Mutants of a minibinder against a bacterial Sel1 repeat family protein

Target sequence: MTDLHIKALDLAREGKWHEAHHLVERQSDQTSCLIHGYLHRVEGDISNAKYWYRRAGEGMPDNTLAEELRCLYKVAKSAKKRQRQ

Starting binder, the first reference: SPYEGLSEAEAEAVAQSLEERVEAYRRAIASGLLSGAEARAAREREYHARFNLRELARRLPPEYSEVRERIVRLLIAF

Co-folded model of the target and the binder:
């Protein structure tokens, strides 16, 4: 299935940090890197979070975790819809 | 603050994620497999994860008393 990002976000929303991290930790696509950075924001590892947001080509946002999670679901759904390069 | 605007369920999930991170750092330190520098870094990260649990608890609306009490119990148990 092509919804690995949605699965990772669902796990993060449920507080299953390590399961979510496991799904994205070896992935290099933009959306996976954003989710990876988000997970480090949740735990408060800001320097690591900034690294992964930068890998995704973005700055770490200045929003709440709730706002970012909503944004990441939108990004993941848009990425799935675009279907590849 | 990243902890503002959380529903009670979201706050519970964030607290659970922080707990998982504290436990992971404690387990890594206890493994004996980390270098001195790695162990020092893991202790610093553990300290910050515990601090963030405390910050989460302080920023919760008053009505989320069960989540706050759970966080306090976790911090005492560590």
């Amino acid at each position: 299935m092509t919804d690995l990002h949605i699965k990772a976000l669902d796990l993060a929303r449920e507080g299953k940090w390590h399961e979510a991290h496991h799904l994205v930790e070896r992935q290099s696509d933009q959306t996976s890197c954003l989710i990876h950075g988000y997970l480090h924001r949740v735990e408060g590892d800001i320097s690591n979070a900034k690294y992964w947001y930068r890998r995704a080509g973005e700055g770490m946002p200045d929003n709440t975790l709730a706002e970012e999670l909503r944004c990441l679901y939108k990004v993941a759904k848009s990425a799935k819809k675009r279907q590849r390069q | 603050s990243p902890y503002e605007g959380l529903s009670e369920a979201e706050a519970e999930a964030v607290a659970q994620s922080l707990e998982e991170r504290v436990e992971a750092y404690r387990r890594a330190i206890a493994s004996g497999l980390l270098s001195g520098a790695e162990a020092r870094a893991a202790r610093e990260r553990e300290y910050h994860a515990r601090f963030n649990l405390r910050e989460l608890a302080r920023r919760l609306p008053p009505e989320y008393s069960e989540v706050r009490e759970r966080i306090v119990r976790l911090l005492i148990a560590f």

All structures and binding effects described here are inferred by computation, not observed.

1. The first mutant changes binder proline 2 to serine, arginine 21 to valine and tyrosine 25 to phenylalanine. Pro2, in a loop, contacts target Leu65. On helix 1, Arg21 meets target Trp17 and His18 and forms a salt bridge with target Glu43, to which Tyr25 hydrogen-bonds. Owing to these mutations, the complex is predicted to weaken greatly. No reliable pose emerges, plausibly because Glu43 loses both polar partners.

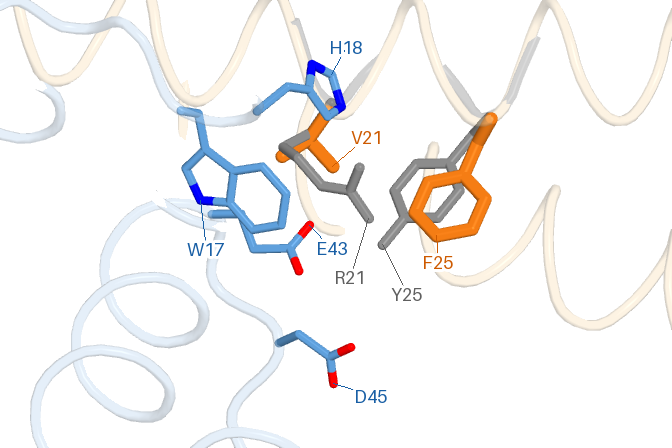
Arginine 21 to valine and tyrosine 25 to phenylalanine on the reference pose (old side chains gray, new orange), with target Trp17, His18 and Glu43 in blue. These views use one predicted model apiece and draw its polar contacts as dashes; some don't hold up in repeat predictions, and the text doesn't count them.

2. Proline 2 to serine is paired with proline 61 to serine. Binder Pro2 rests on target Leu65 and shares a backbone hydrogen bond with it; loop residue Pro61 has no stable target contact. Predicted affinity is severely compromised. The binder cannot be placed reliably, which the contacts do not readily explain, since serine could make the same backbone bond.

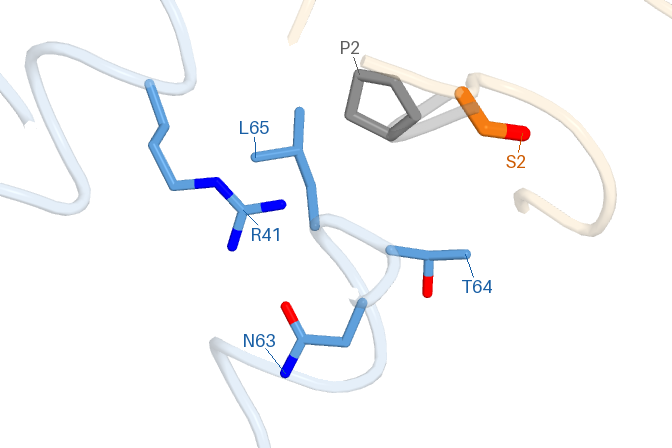
Proline 2 to serine, overlaid near target Thr64 and Leu65.

3. Helix 1 receives glutamine 16 to asparagine and glutamate 20 to arginine. Gln16 hydrogen-bonds to the backbone of target Gly15, and Glu20 to that of target Trp17 and His18, as well as the His18 side chain. The mutations leave the modelled hold far looser than in the reference. No dependable pose results; arginine probably cannot replace a carboxylate that accepts hydrogen bonds from backbone amides.

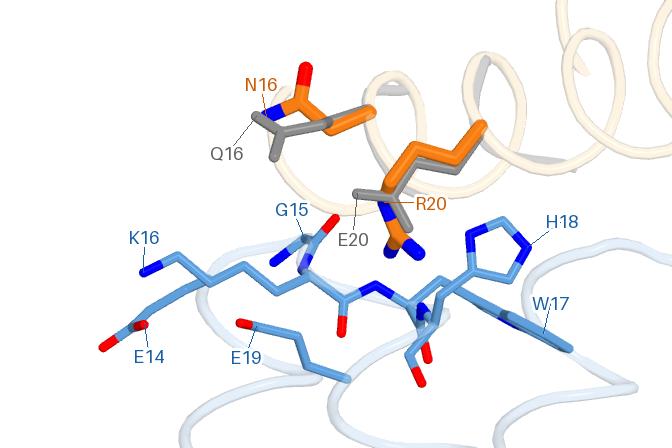
Glutamate 20 to arginine and glutamine 16 to asparagine, overlaid near target Gly15, Trp17 and His18.

4. Valine 14 to tryptophan accompanies glutamate 20 to serine. On helix 1, Val14 lies against target Leu65, while Glu20 engages the target backbone. So edited, the binder is expected to bind much less strongly. Its position is unresolved: serine may be too short to reach that backbone, and tryptophan may crowd Leu65.

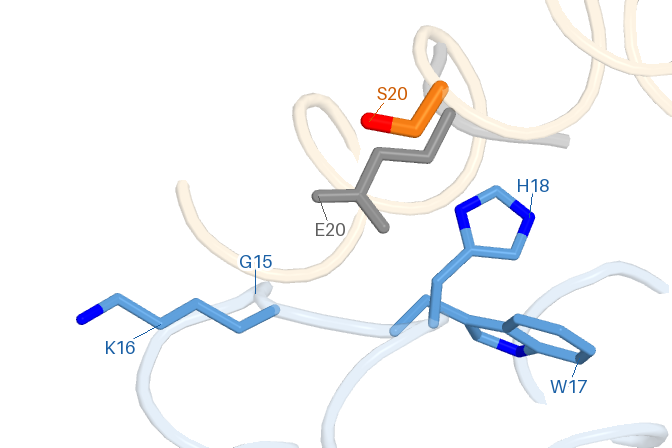
Glutamate 20 to serine, overlaid near target Trp17 and His18.

5. This mutant combines valine 14 to methionine, glutamine 16 to serine and histidine 48 to arginine. Val14 touches target Leu65, Gln16 bonds to target Gly15, and His48, on helix 2, has no steady partner. With these mutations, the modelled complex strengthens, and the mutant becomes the reference. Met14 reaches both Val42 and Leu65 of the target, Ser16 touches Gly15 without the hydrogen bond, and Arg48 grazes target Gly44. Binder Glu20 and Arg21 lose their bonds to the target's His18 side chain. Broader nonpolar contact by the flexible methionine may outweigh these losses, although its effect is not isolated.

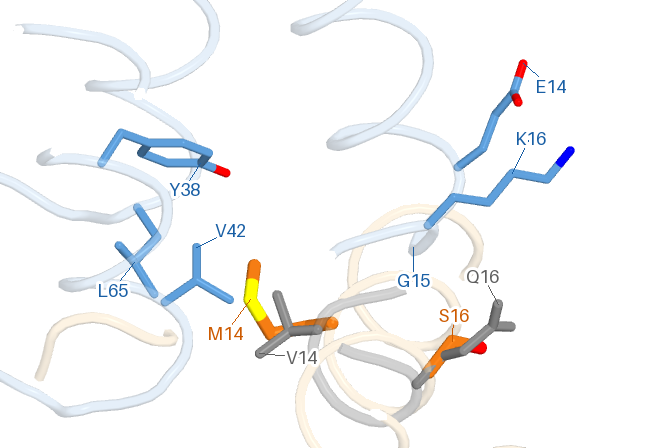
Valine 14 to methionine and glutamine 16 to serine, with target Gly15, Val42 and Leu65.

6. Serine 1 to leucine joins glutamate 20 to alanine. The binder's terminal Ser1 brushes target Thr64; Glu20 lies against target Lys16 and Trp17 and retains its bonds to the backbone. Computed affinity falls steeply. No credible pose is found, probably because alanine's methyl group cannot accept hydrogen bonds.

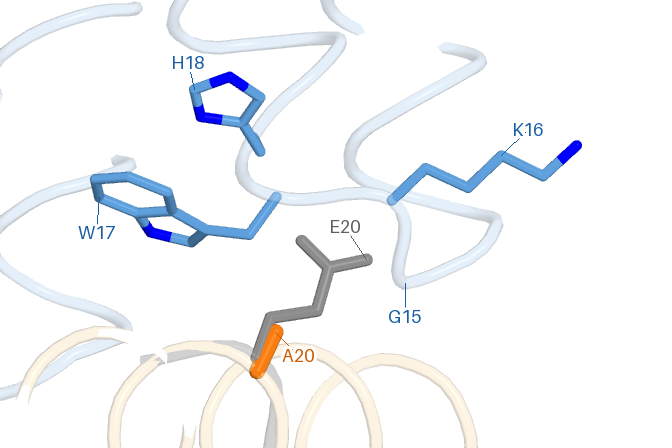
Glutamate 20 to alanine, overlaid near target Lys16, Trp17 and His18.

7. Helix 1 takes serine 17 to phenylalanine, glutamate 20 to glutamine and arginine 21 to tyrosine. All three original residues touch target Trp17, and Arg21 pairs with target Glu43. These changes leave the predicted grip much looser. The new contacts are uncertain, but removing two charges while adding two rings may spoil both pairing and fit.

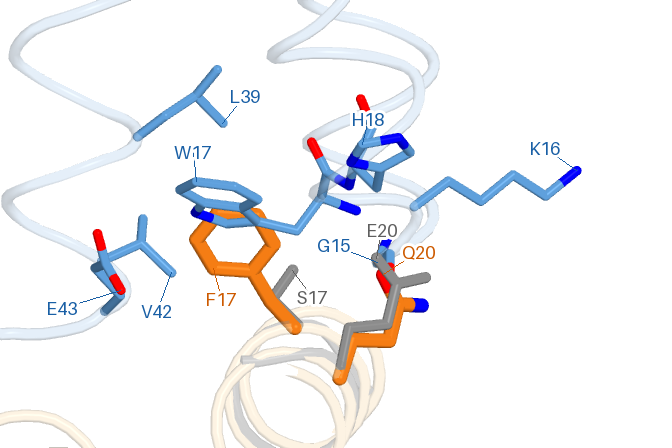
Serine 17 to phenylalanine and glutamate 20 to glutamine, overlaid near target Trp17, His18 and Val42.

8. The mutations are serine 1 to alanine, glutamate 10 to phenylalanine and arginine 45 to glutamine. Ser1 skims target Thr64, Glu10 on helix 1 skims target Ala66 and Arg70, and Arg45 on helix 2 forms a salt bridge with target Asp45. Thus altered, the binder is predicted to bind far less strongly. It has no well-defined pose, and the lost salt bridge is one plausible cause.

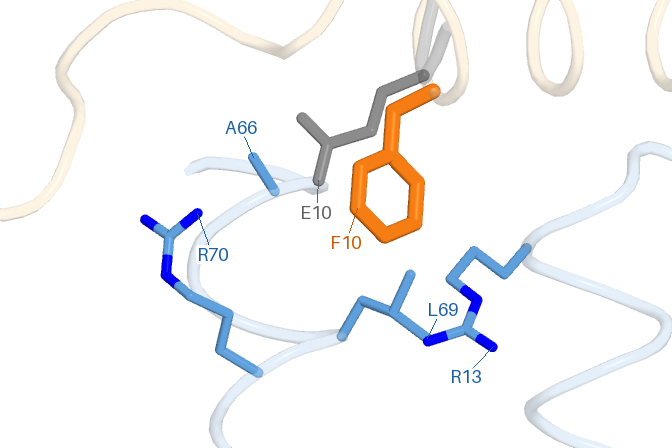
Glutamate 10 to phenylalanine, overlaid near target Ala66 and Arg70.

9. Tyrosine 3 to phenylalanine and glutamate 4 to aspartate, in the opening loop, accompany serine 17 to threonine. Tyr3 rests on target Leu65, Glu4 brushes target Thr64 and Ala66, and Ser17 touches target Trp17. As a result of these mutations, the computed complex strengthens, and all three are carried forward. Phe3 and Asp4 keep the same partners, while Thr17 adds a hydrogen bond to the target's Gly15 backbone and contact with its Val42. Binder Glu20 shifts its packing from target Lys16 to His18, Tyr25 and Arg45 settle against their acidic partners, and Ser16 eases off Gly15. Threonine may help by offering both a hydroxyl and a methyl group in little space.

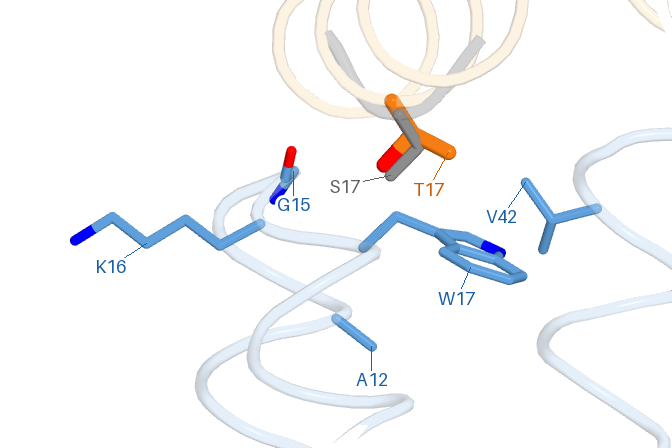
Serine 17 to threonine, with target Gly15, Trp17 and Val42.

10. This mutant carries serine 1 to threonine, glutamate 20 to leucine and tyrosine 25 to leucine. Ser1 grazes target Thr64, Glu20 bonds to the backbone of target Trp17 and His18, and Tyr25 to target Glu43. Predicted affinity is heavily compromised. No trustworthy pose remains, presumably because neither leucine can supply those hydrogen bonds.

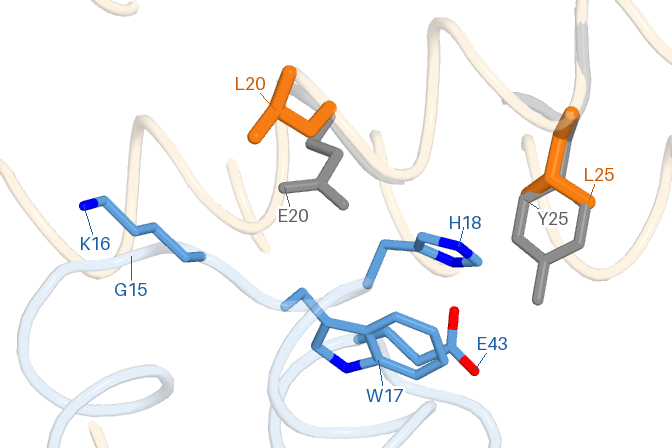
Glutamate 20 to leucine and tyrosine 25 to leucine, overlaid near target Trp17, His18 and Glu43.

11. Proline 2 to lysine is combined with arginine 59 to glycine. Pro2 holds target Leu65 through packing and a backbone hydrogen bond; Arg59, on helix 2, makes no lasting target contact. The pair leaves the modelled hold tighter, and this mutant becomes the reference. Lys2 preserves both interactions, perhaps using its long aliphatic stem for packing, and Gly59 stays off the interface. These contacts do not account for the gain.

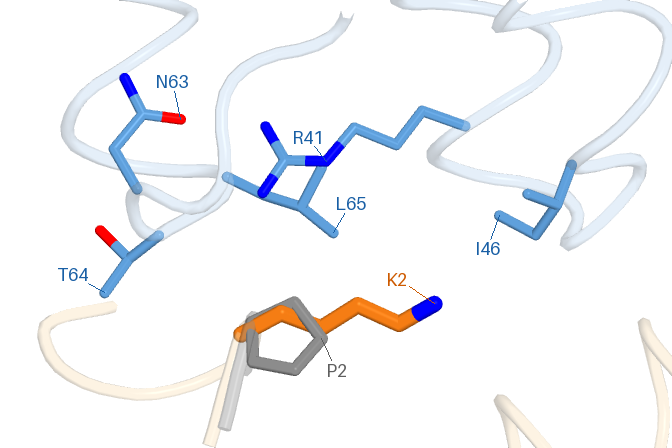
Proline 2 to lysine, with target Thr64 and Leu65.

12. Phenylalanine 3 to valine comes with glutamate 20 to tyrosine and tyrosine 25 to histidine. The original residues engage, respectively, the target's Leu65, its backbone at Trp17 and His18, and its Glu43. With these edits, the binder is expected to bind much more weakly. Its placement is uncertain; Tyr20 lacks the carboxylate, and the shorter Val3 and His25 may not reach their partners.

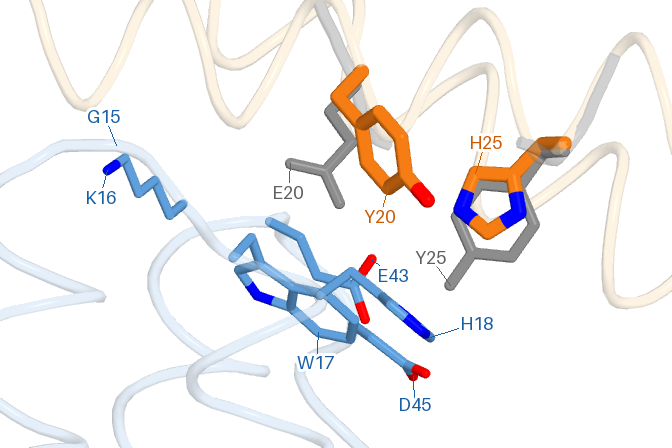
Glutamate 20 to tyrosine and tyrosine 25 to histidine, overlaid near target Trp17, His18 and Glu43.

13. The changes are serine 16 to glutamine, glutamate 20 to arginine and asparagine 52 to glutamate. Ser16 brushes target Gly15, while Glu20 and helix 2 residue Asn52 bond to the target backbone, the latter at Val42. Owing to these mutations, the predicted complex weakens sharply. The binder adopts a different pose in which none of the new residues steadily touches the target. Charge reversal at position 20 and a new acid near target Glu43 could both contribute.

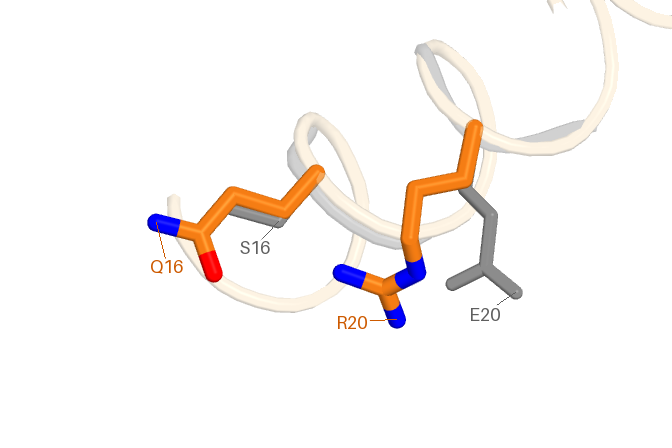
Glutamate 20 to arginine and serine 16 to glutamine, with the reference binder laid onto the mutant's pose and no target residue within drawing range.

14. Glycine 5 to isoleucine joins threonine 17 to tyrosine and arginine 21 to leucine. Loop residue Gly5 grazes target Ala66, Thr17 sits among target Gly15, Trp17 and Val42, and Arg21 pairs with target Glu43. Computed affinity is greatly reduced. In a shifted pose, Ile5 meets target Arg13, Leu69, Arg70 and Tyr73, and binder Glu10 pairs with Arg13 but approaches the like-charged target Glu14. Tyr17 and Leu21 only rest against Trp17 and Glu43, respectively, and binder Lys2 and Phe3 release target Leu65. The new contacts apparently cannot replace the lost polar bonds and loop attachment.

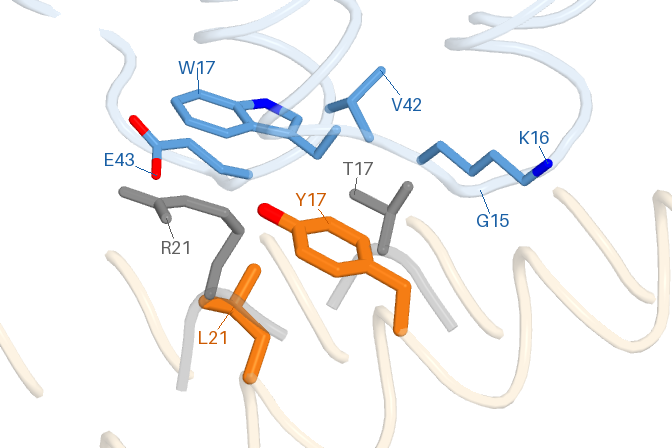
Threonine 17 to tyrosine and arginine 21 to leucine, with target Trp17, Val42 and Glu43.

15. Arginine 21 to asparagine is paired with arginine 48 to aspartate. Arg21 lies on target Trp17 and bridges to target Glu43; Arg48 rests on target Gly44. The mutations leave the predicted hold far looser. No pose is assured, possibly because two positive charges vanish and a negative one appears beside the target's acidic Glu43 and Asp45.

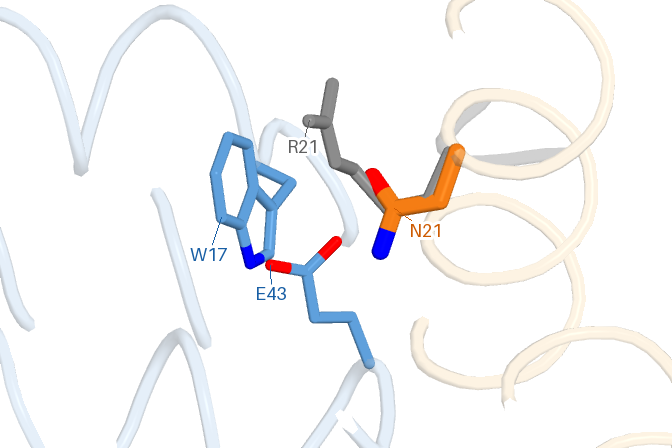
Arginine 21 to asparagine, overlaid near target Trp17 and Glu43.

16. Serine 16 to glutamine accompanies arginine 45 to histidine. Ser16 lightly touches target Gly15, and Arg45 forms a salt bridge with target Asp45. So mutated, the binder is predicted to bind less strongly. Gln16 regains its hydrogen bond to the Gly15 backbone, but His45 touches Asp45 without a salt bridge, and binder Thr17 loses target Val42. The lost charge pair probably matters more than the recovered bond.

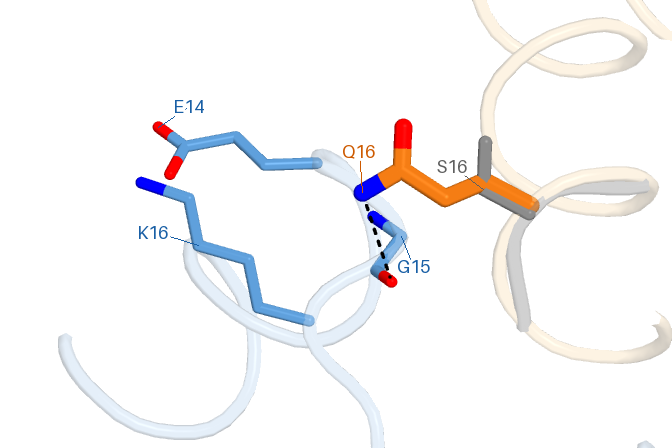
Serine 16 to glutamine, with target Glu14, Gly15 and Lys16.

17. This mutant has phenylalanine 3 to methionine, leucine 18 to valine and tyrosine 25 to phenylalanine. Phe3 contacts target Leu65; Leu18 and Tyr25, on helix 1, lie against target Glu43, with Tyr25 also hydrogen-bonding to it. Through these mutations, the modelled complex weakens greatly. No reliable pose is obtained, perhaps because Glu43 loses both the tyrosine hydroxyl and some of its packing.

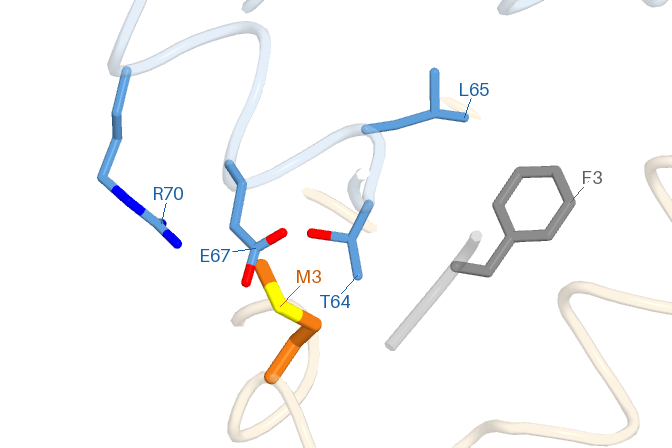
Phenylalanine 3 to methionine, overlaid near target Thr64 and Leu65.

The best design is mutant 11, which also inherits the mutations of mutants 5 and 9 and is predicted to bind far better than the starting binder.

Final sequence: SKFDGLSEAEAEAMASTLEERVEAYRRAIASGLLSGAEARAAREREYRARFNLRELARGLPPEYSEVRERIVRLLIAF

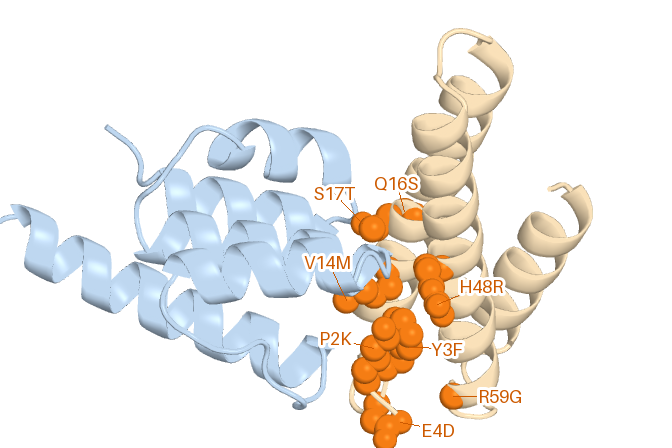
The final complex, with the target pale blue, the binder pale orange and side chains that differ from the start as orange spheres.

The predictions favor glutamate at binder position 20, facing the backbone of target Trp17 and His18. They also favor complementary partners for the target's acids: Arg21 and Tyr25 for Glu43, and Arg45 for Asp45. Every mutant replacing one of these four binder residues fares worse, although each carries other mutations too. Nearby, binder Leu18 and Arg48 add packing, while Ala49 and Asn52 hydrogen-bond to the target backbone.

Around this polar core, the favored designs place a small hydroxyl-bearing residue, threonine, at position 17 and a flexible nonpolar one, methionine, at 14, against target Val42. The opening loop holds target Leu65 through residue 2 and an aromatic ring at 3. The predictions argue against bulky rings at 17, loss of the carboxylate at 20 or the hydroxyl at 25, and removal of positive charge or addition of acids opposite target Glu43 and Asp45.